Target, the putative N-acetyltransferase YafP from Planctomycetales: MPDVVPHIRRAQPQECTTISALGIRSKSHWNYSSQMMATFRSELTLLAEDIQKRRVYVVTIDNTIVGYYSLREIDSKAIELEHLFVDPDYLKRGYGSQMFHHAMEVIKSKGFSRLVIQSDPNASGFYEKLGIPLVKKISSSIPGRSIPCFEKILQTD
Starting binder, a 91-residue minibinder: NEKKRLKVFFKIYNLIEKVFDALVKKKKKGSKEVEKLLKKLLKELKKYKKDMLKEFYEFAMDRAKKLQKALGKDPEKAREIYKEFLRKARR

Structure prediction before any mutation:
Amino acid sequence: MPDVVPHIRRAQPQECTTISALGIRSKSHWNYSSQMMATFRSELTLLAEDIQKRRVYVVTIDNTIVGYYSLREIDSKAIELEHLFVDPDYLKRGYGSQMFHHAMEVIKSKGFSRLVIQSDPNASGFYEKLGIPLVKKISSSIPGRSIPCFEKILQTD
Amino acid sequence: NEKKRLKVFFKIYNLIEKVFDALVKKKKKGSKEVEKLLKKLLKELKKYKKDMLKEFYEFAMDRAKKLQKALGKDPEKAREIYKEFLRKARR
């Protein structure tokens, strides 16, 4: 473990099943009920064409995918960090932070100036520690659930 | 009543999921089955209108009607309509 360097690269379409399973495991780590997990499973299930059409990156350790993130363009200047998941077996090793910083470099290199994040309530602390402003909470379609929304203006020099 | 709204939400969501499964995974029998499930979804949405969050009802009705129009004509468009709904339901 200490001798292995994480590597971040574009996801390949054939990895969709592995990536989907990772996202589902990560979400279930927060002990959601089976009904809640059933609700999340459909969105967290990516097909090969979803990988082809979207900006999806994986972090690997010794060729094993241990995390992924995805980006969704909102418009020419704004982009959403849609997913950011670490395999629960690999938590607390800095991979979430590494993926976030890699995403920031990708976003800046493509000319986007505004980052948007609609976070799982259980993950809001991660974004708070990264210094990303919480700008509002919106209602989920799931009754009784609120979604913290973070936004950051990306400075370009 | 939040408990009642939550039970209705899961009932509606399960039906939406069945529509999605029929649309994406069961191509050979999908058109007739999707149409039947979509008619049931529209019926259940109207039946439980008062037991849903207003935004969810309006969104679900709009998407169900748009999917009904796209059915059998543009599978890619139908999938994108459904993805937008799933995103709102979970976020």
């Amino acid at each position: 473990m200490p001798d292995v360097v994480p590597h971040i690269r574009r996801a390949q379409p054939q990895e969709c099943t592995t990536i989907s399973a990772l996202g589902i495991r990560s979400k279930s780590h927060w002990n959601y009920s089976s009904q809640m997990m059933a609700t999340f499973r459909s969105e967290l299930t990516l097909l090969a064409e979803d990988i082809q059409k979207r900006r999806v990156y994986v972090v690997t350790i010794d060729n094993t995918i241990v995390g992924y993130y995805s980006l969704r363009e909102i418009d020419s200047k704004a982009i959403e960090l849609e997913h950011l998941f670490v395999d629960p077996d690999y938590l607390k090793r800095g991979y979430g932070s590494q993926m976030f910083h890699h995403a920031m470099e990708v976003i800046k290199s493509k000319g986007f100036s505004r980052l948007v994040i609609q976070s799982d309530p259980n993950a809001s602390g991660f974004y708070e520690k990264l210094g990303i402003p919480l700008v509002k909470k919106i209602s989920s379609s799931i009754p009784g659930r609120s979604i913290p929304c973070f936004e950051k203006i990306l400075q370009t020099d | 009543n939040e408990k009642k709204r939550l039970k209705v939400f899961f009932k509606i969501y399960n039906l939406i999921e069945k529509v999605f499964d029929a649309l994406v995974k069961k191509k050979k029998k999908g058109s007739k089955e999707v149409e039947k499930l979509l008619k049931k979804l529209l019926k259940e949405l109207k039946k439980y209108k008062k037991d849903m969050l207003k935004e969810f009802y309006e969104f679900a009705m709009d998407r169900a009607k748009k999917l009904q129009k796209a059915l059998g004509k543009d599978p890619e468009k139908a999938r994108e309509i459904y993805k937008e709904f799933l995103r709102k339901a979970r976020r």

Every structure and every binding effect described here is computed; nothing has been measured.

Trial 1 makes two mutations in the starting binder, Phe10 to Pro and Lys83 to Tyr. Together they are predicted to impair binding, so the starting binder remains the incumbent. In it, Phe10, on the first helix, lies against the target's Gln35 and Met36, while Lys83, on the fourth helix, forms a salt bridge with the target's Asp50. The mutant's placement on the target is too uncertain for its new contacts to be read. A likely reason is that the pair gives up an aromatic contact and a charge pairing at once, though the trial cannot say which loss matters more.

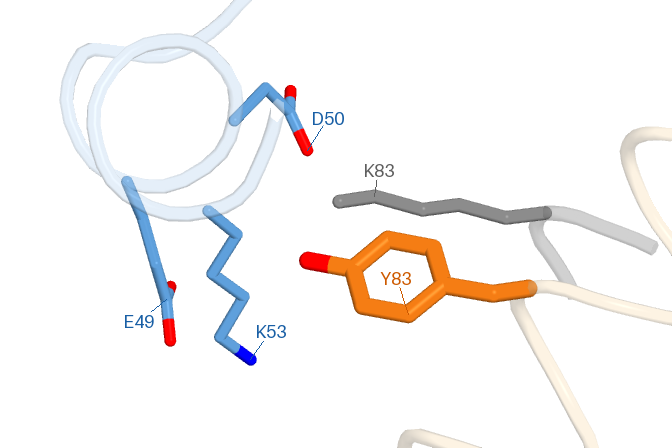
Close-up of Lys83 to Tyr beside the target's Glu49, Asp50 and Lys53, with the old side chain gray, the new one orange and the target's residues blue. The close-ups each come from a single predicted structure, whose polar contacts are dashed; the discussion ignores those that don't recur across predictions.

Trial 2 combines Tyr13 to His with Lys88 to Arg. The pair is superior by the score and becomes the incumbent. Tyr13, on the first helix, packs against the target's Thr39 and hydrogen-bonds through its side chain to that residue's backbone. His13 keeps the packing but not the hydrogen bond. At position 88, near the end of the fourth helix, the binder's backbone hydrogen-bonds to the target's Ser141 both before and after. The contacts show a loss and no gain, so they do not explain the improvement.

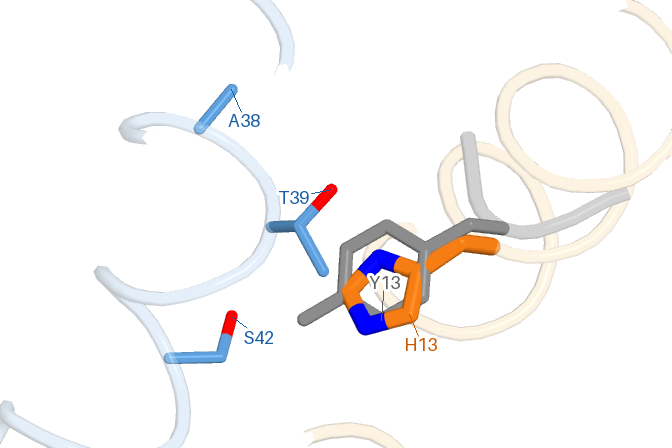
Close-up of Tyr13 to His, with the target's Ala38, Thr39 and Ser42.

Trial 3 tests Val24 to Ile and Glu76 to Lys. The predicted effect is about nil, and the incumbent stays. Val24 makes only a glancing contact with the target's Leu47, and Ile24 makes no steady one. Glu76, on the fourth helix, forms a salt bridge with the target's Lys53, which Lys76 cannot do, since both now carry positive charge. That the score hardly moves suggests that this salt bridge contributes little, unless the two mutations offset each other.

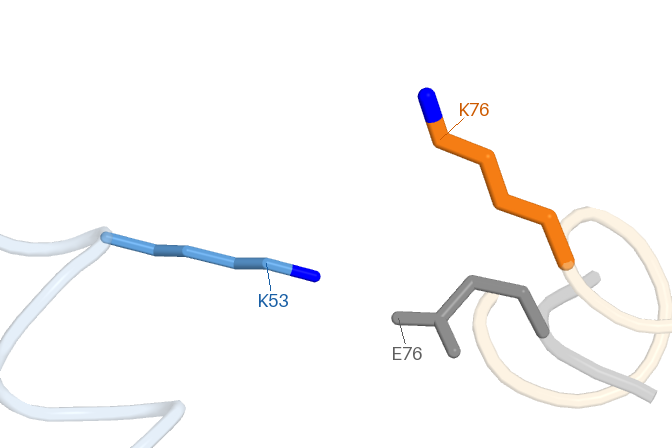
Close-up of Glu76 to Lys, with the target's Lys53.

Trial 4 is a single mutation, Leu6 to Ile. It is inferior by the score and is not kept. Leu6 sits on the first helix and packs against the target's Pro143; with Ile there, the model no longer settles on a dependable placement. The two side chains are equally large and equally greasy, so the difference probably lies in their shape, Ile being branched closer to the backbone.

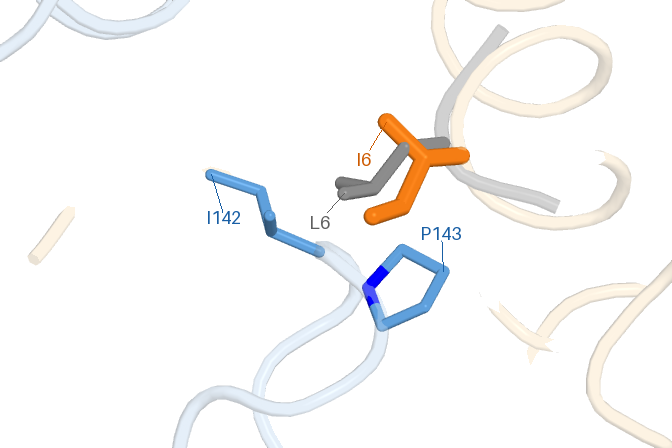
Close-up of Leu6 to Ile, with the target's Ile142 and Pro143.

Trial 5 brings three mutations, Glu2 to Leu, Lys83 to Arg and Ala89 to Arg. The set is predicted to improve binding and becomes the incumbent. Glu2 hydrogen-bonds through its side chain to the backbone of the target's Gly144, whereas Leu2 packs on Pro143 next to it. Position 83 keeps its positive charge but moves its salt bridge from the target's Asp50 to Glu49. Arg89, close to the binder's C-terminus, only grazes Glu43 and Gln118. Elsewhere, Phe10 now also reaches Thr39, while the backbone hydrogen bond from Arg88 to Ser141 disappears. Greasy contact with the proline may help, but the three mutations are not separated.

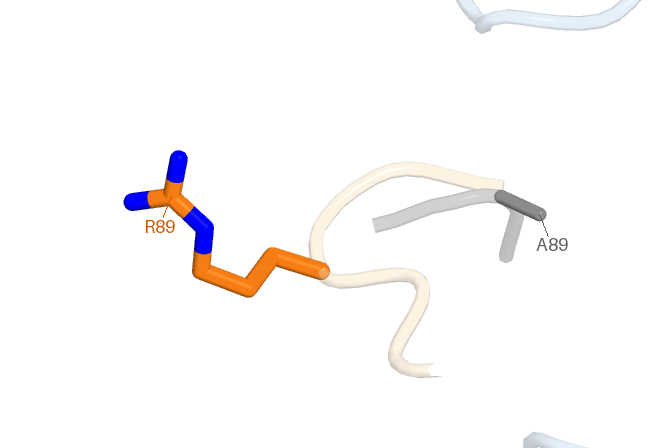
Close-up of Ala89 to Arg, with the old binder laid onto the new pose and no target residue close enough to be drawn.

Trial 6 pairs Leu2 to Tyr with Arg88 to Pro. This combination is predicted to impair binding, and the incumbent is unchanged. Tyr2 still packs on the target's Pro143, just as Leu2 does. Arg88 lightly touches Glu43 and Ser141; Pro88 touches only Glu43. With so little change in contact, the cause stays open, although proline fits poorly within a helix and may disturb this one.

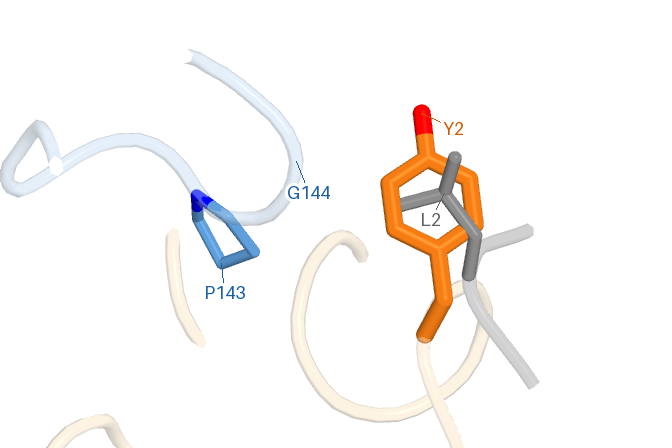
Close-up of Leu2 to Tyr, with the target's Pro143 and Gly144.

Trial 7 changes Phe56 to Leu, Leu86 to Ser and Arg87 to His. By the score the triple mutant is inferior, and it is dropped. Leu56, on the third helix, still packs on the target's Ser141. Ser86 and His87, both on the fourth helix, make only faint contacts, the first with Ser42 and Glu43, the second with Asp50 and Arg54. Arg89 gains a salt bridge with Glu80 and a hydrogen bond to Gln118, yet these do not rescue the design. Smaller side chains at 56 and 86 offer less greasy surface, which may be part of the cost.

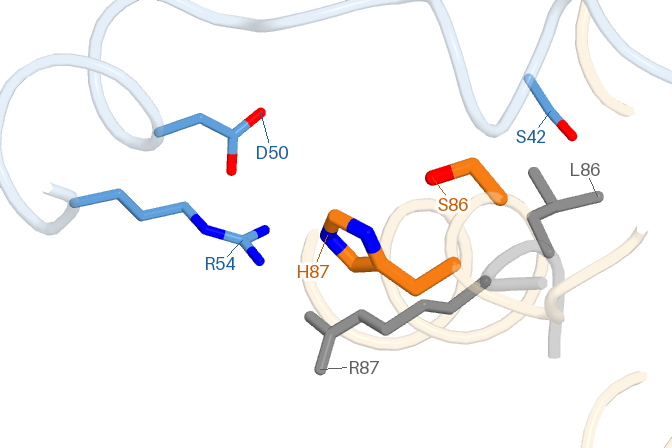
Close-up of Arg87 to His and Leu86 to Ser, with the target's Ser42, Asp50 and Arg54.

Trial 8 replaces Asp21 with Tyr. Binding is predicted to be essentially unaffected, and the incumbent stands. Neither side chain has a steady contact with the target, which probably explains the flat result. The only recorded difference is distant: Arg91 no longer packs on the target's Glu43.

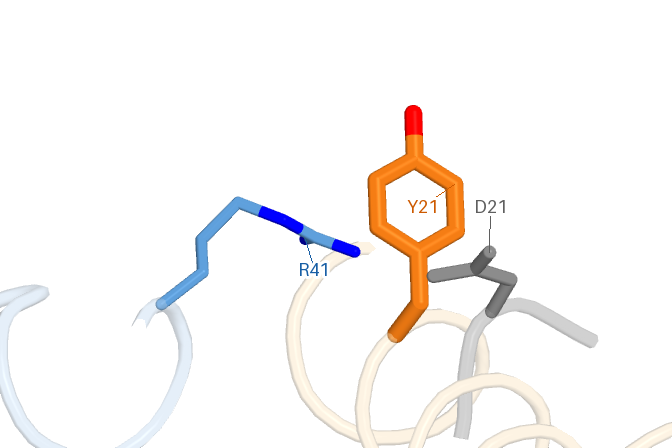
Close-up of Asp21 to Tyr, with the target's Arg41.

Trial 9 changes Arg89 to Val. It is far superior by the score and becomes the incumbent. Arg89 merely grazes the target's Glu43 and Gln118, and Val89 itself only brushes Ser141. The larger changes are in its surroundings: the backbone of Arg90 now hydrogen-bonds with Ser141, and Leu53 packs on Ser139. A plausible reading is that a compact, uncharged side chain lets the end of the binder settle closer to this stretch of the target.

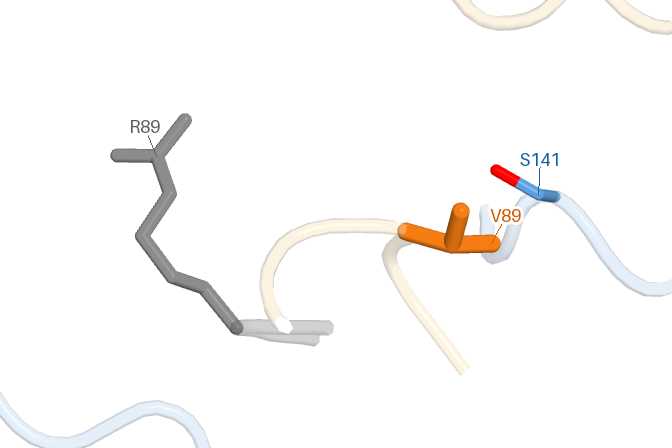
Close-up of Arg89 to Val, with the old binder laid onto the new pose and the target's Ser141 shown.

Trial 10 tries Leu6 to Met, Glu17 to Gln and Arg88 to Tyr. The three together are predicted to impair binding, so none is carried forward. Met6 packs on the target's Ile142 as well as Pro143, and Gln17 keeps the hydrogen bond that Glu17 makes to Ser42. Arg88 lies near the target's Arg72, a like charge; Tyr88 instead packs on Ser141 and hydrogen-bonds to it through its backbone. These local contacts look no poorer than before. Arg90, however, loses its packing on Ile138 and its backbone hydrogen bond to Ser140, which may account for some of the decline.

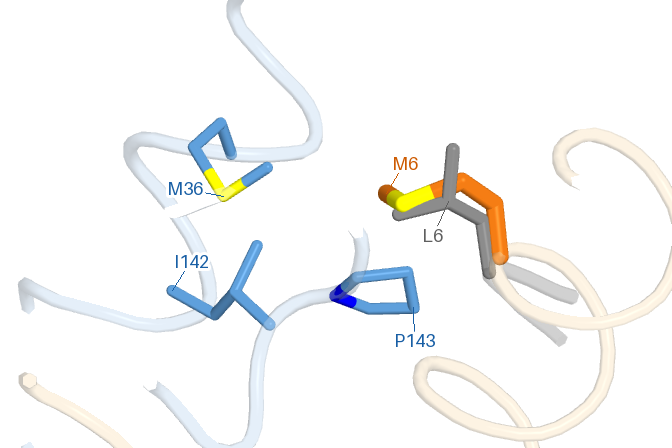
Close-up of Leu6 to Met, with the target's Met36, Ile142 and Pro143.

Trial 11 joins Phe9 to Ala with Arg88 to Asp. The result is inferior by the score, and the incumbent is retained. Phe9, on the first helix, packs across the target's Thr39, Ser141, Ile142 and Pro143, while Ala9 reaches only Pro143. Asp88 has no steady contact. Arg91 also loses its salt bridge with Glu43. The missing aromatic bulk at position 9 is a reasonable suspect, but position 88 changes too.

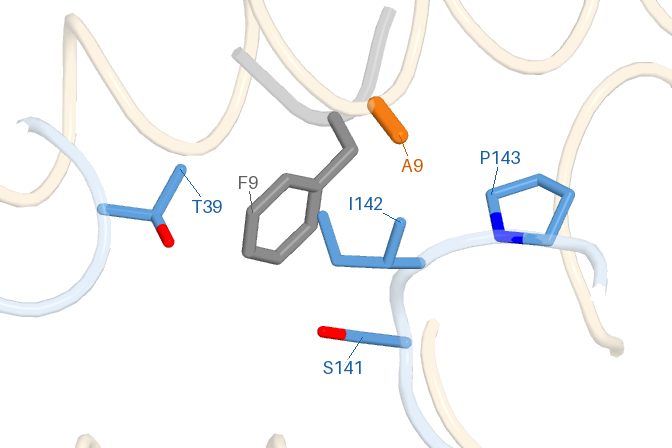
Close-up of Phe9 to Ala, with the target's Thr39, Ser141, Ile142 and Pro143.

Trial 12 is the charge reversal Arg79 to Glu. It is predicted to impair binding severely and is rejected. Arg79, on the fourth helix, forms a salt bridge with the target's Glu49. Glu79 has no steady contact, and the whole binder shifts on the surface. Two negative charges repel, which likely turns an anchoring point into a liability.

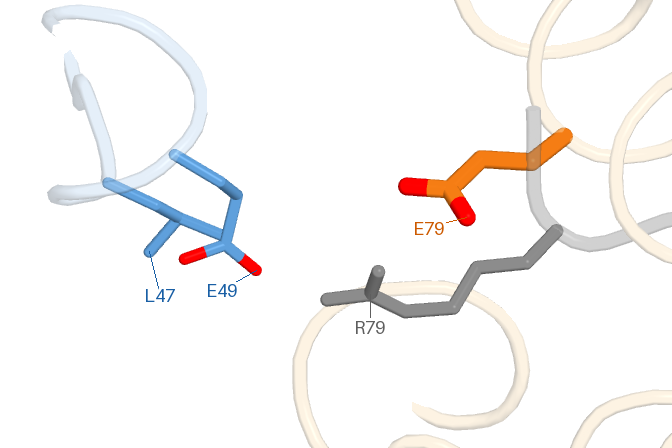
Close-up of Arg79 to Glu, with the target's Leu47 and Glu49.

Trial 13 returns Arg88 to Lys, now with the rest of the incumbent in place. Alone, this mutation is inferior by the score, and Arg88 stays. Arg88 sits near the target's Arg72, whereas Lys88 has no steady contact; Leu53 also moves its packing from Ser139 to Ser141. Both side chains are positively charged, and the contacts do not show why Arg does better.

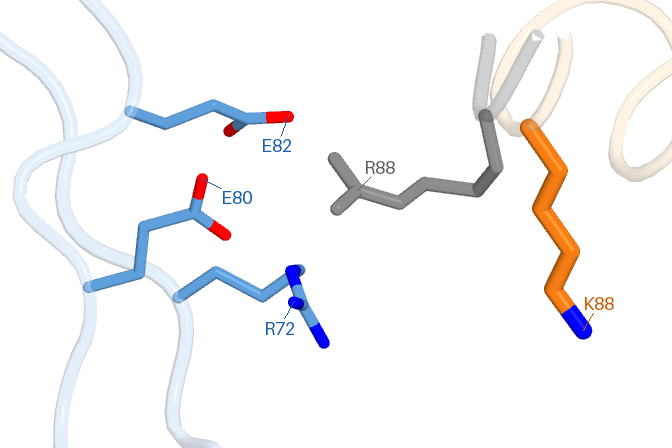
Close-up of Arg88 to Lys, with the target's Arg72, Glu80 and Glu82.

Trial 14 couples Leu53 to Val with Arg90 to Tyr. The pair is predicted to impair binding and is set aside. Leu53, in a loop, packs on the target's Ser139; Val53 packs on Ser141 and Pro143 instead. Arg90 packs on Ile138, Ser140 and Ile147, with backbone hydrogen bonds to Ser140 and Ser141. Tyr90 loses all of these and packs only on Thr39. Losing that backbone pairing probably matters, though the share due to Val53 is unknown.

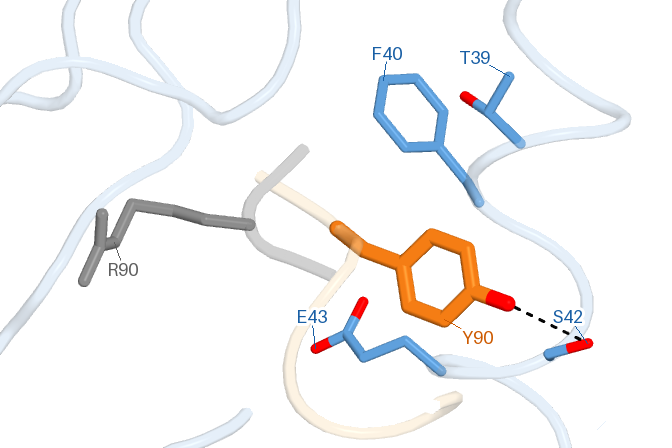
Close-up of Arg90 to Tyr, with the old binder laid onto the new pose and the target's Thr39, Phe40, Ser42 and Glu43 shown.

Trial 15 combines Leu6 to Phe, Leu53 to Ile and Phe56 to Leu. Its predicted binding is far worse, and the incumbent holds. Phe6 packs on the target's Ile142 and Pro143, and Leu56 still packs on Ser141. Ile53, by contrast, only skims Ser139 and Ser140. Phe6 may be too bulky for the space Leu6 occupies, but the contacts alone do not account for so large a drop.

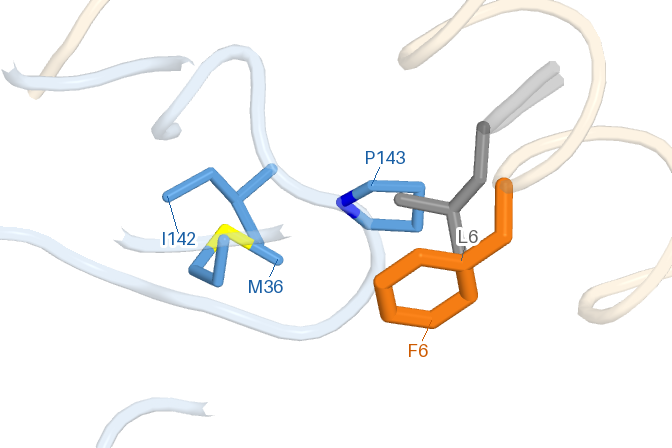
Close-up of Leu6 to Phe, with the target's Met36, Ile142 and Pro143.

Trial 16 introduces Lys26 to Gly, Leu53 to Pro and Val89 to Ser. The triple mutant is far inferior by the score, and the incumbent is kept. Position 26 has no steady target contact in either version. Pro53 loses the packing on the target's Ser139. Ser89 gains a backbone hydrogen bond to Ser141, but the binder shifts and Arg90 loses its own backbone pairing there. The loss of greasy contact at 53 may contribute, without being separable from the rest.

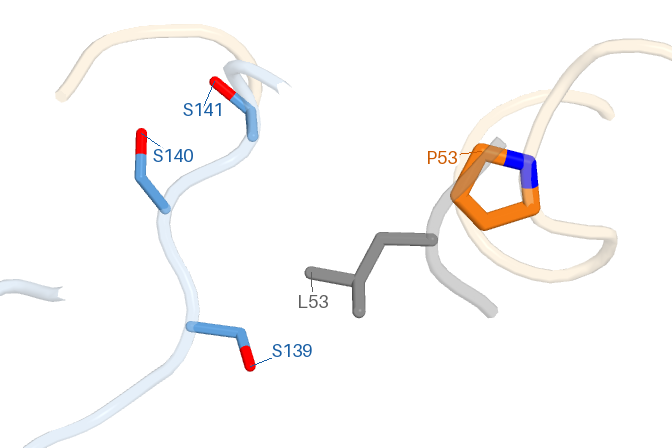
Close-up of Leu53 to Pro, with the target's Ser139, Ser140 and Ser141.

The overall best is therefore the incumbent from trial 9, which differs from the starting binder by Glu2 to Leu, Tyr13 to His, Lys83 to Arg, Lys88 to Arg and Ala89 to Val. Its predicted binding is far better than the starting binder's.

Final binder: NLKKRLKVFFKIHNLIEKVFDALVKKKKKGSKEVEKLLKKLLKELKKYKKDMLKEFYEFAMDRAKKLQKALGKDPEKAREIYREFLRRVRR

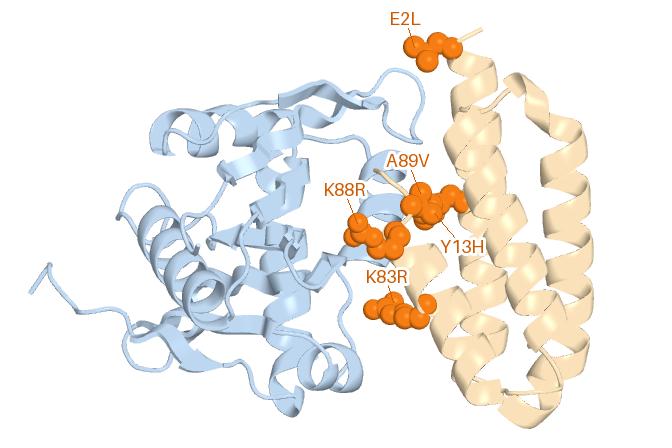
The whole final complex, with the target pale blue, the binder pale orange and the side chains that differ from the starting binder shown as orange spheres.

The predictions favor a binder whose first helix presents greasy side chains to the target's Met36, Thr39, Ile142 and Pro143. Leu6 is the clearest case: Ile alone is inferior, and Met and Phe both appear in inferior combinations. Leu2, Phe9 and Phe10 seem to belong to the same patch, though their replacements were never tested alone.

The fourth helix needs positive charge facing the target's Glu49 and Asp50. Arg79 is well supported, since an acid there is severely harmful; Arg83 fits the same logic with less certainty. At 88, Arg is favored over Lys for reasons the contacts leave unclear.

Near the C-terminus, Val89 is strongly favored over Arg, and the backbone of Arg90 pairs with the target's Ser140 and Ser141. Leu53 appears to support this region, as Val, Ile and Pro all occur in weaker combinations. Position 21 looks tolerant, and so, when changed together, do 24 and 76.

What the predictions advise against is an acid facing Glu49, a long charged side chain at 89, and any reshaping of Leu6. They also caution against judging a mutation by its new contacts alone, because several variants gain contacts and still score worse.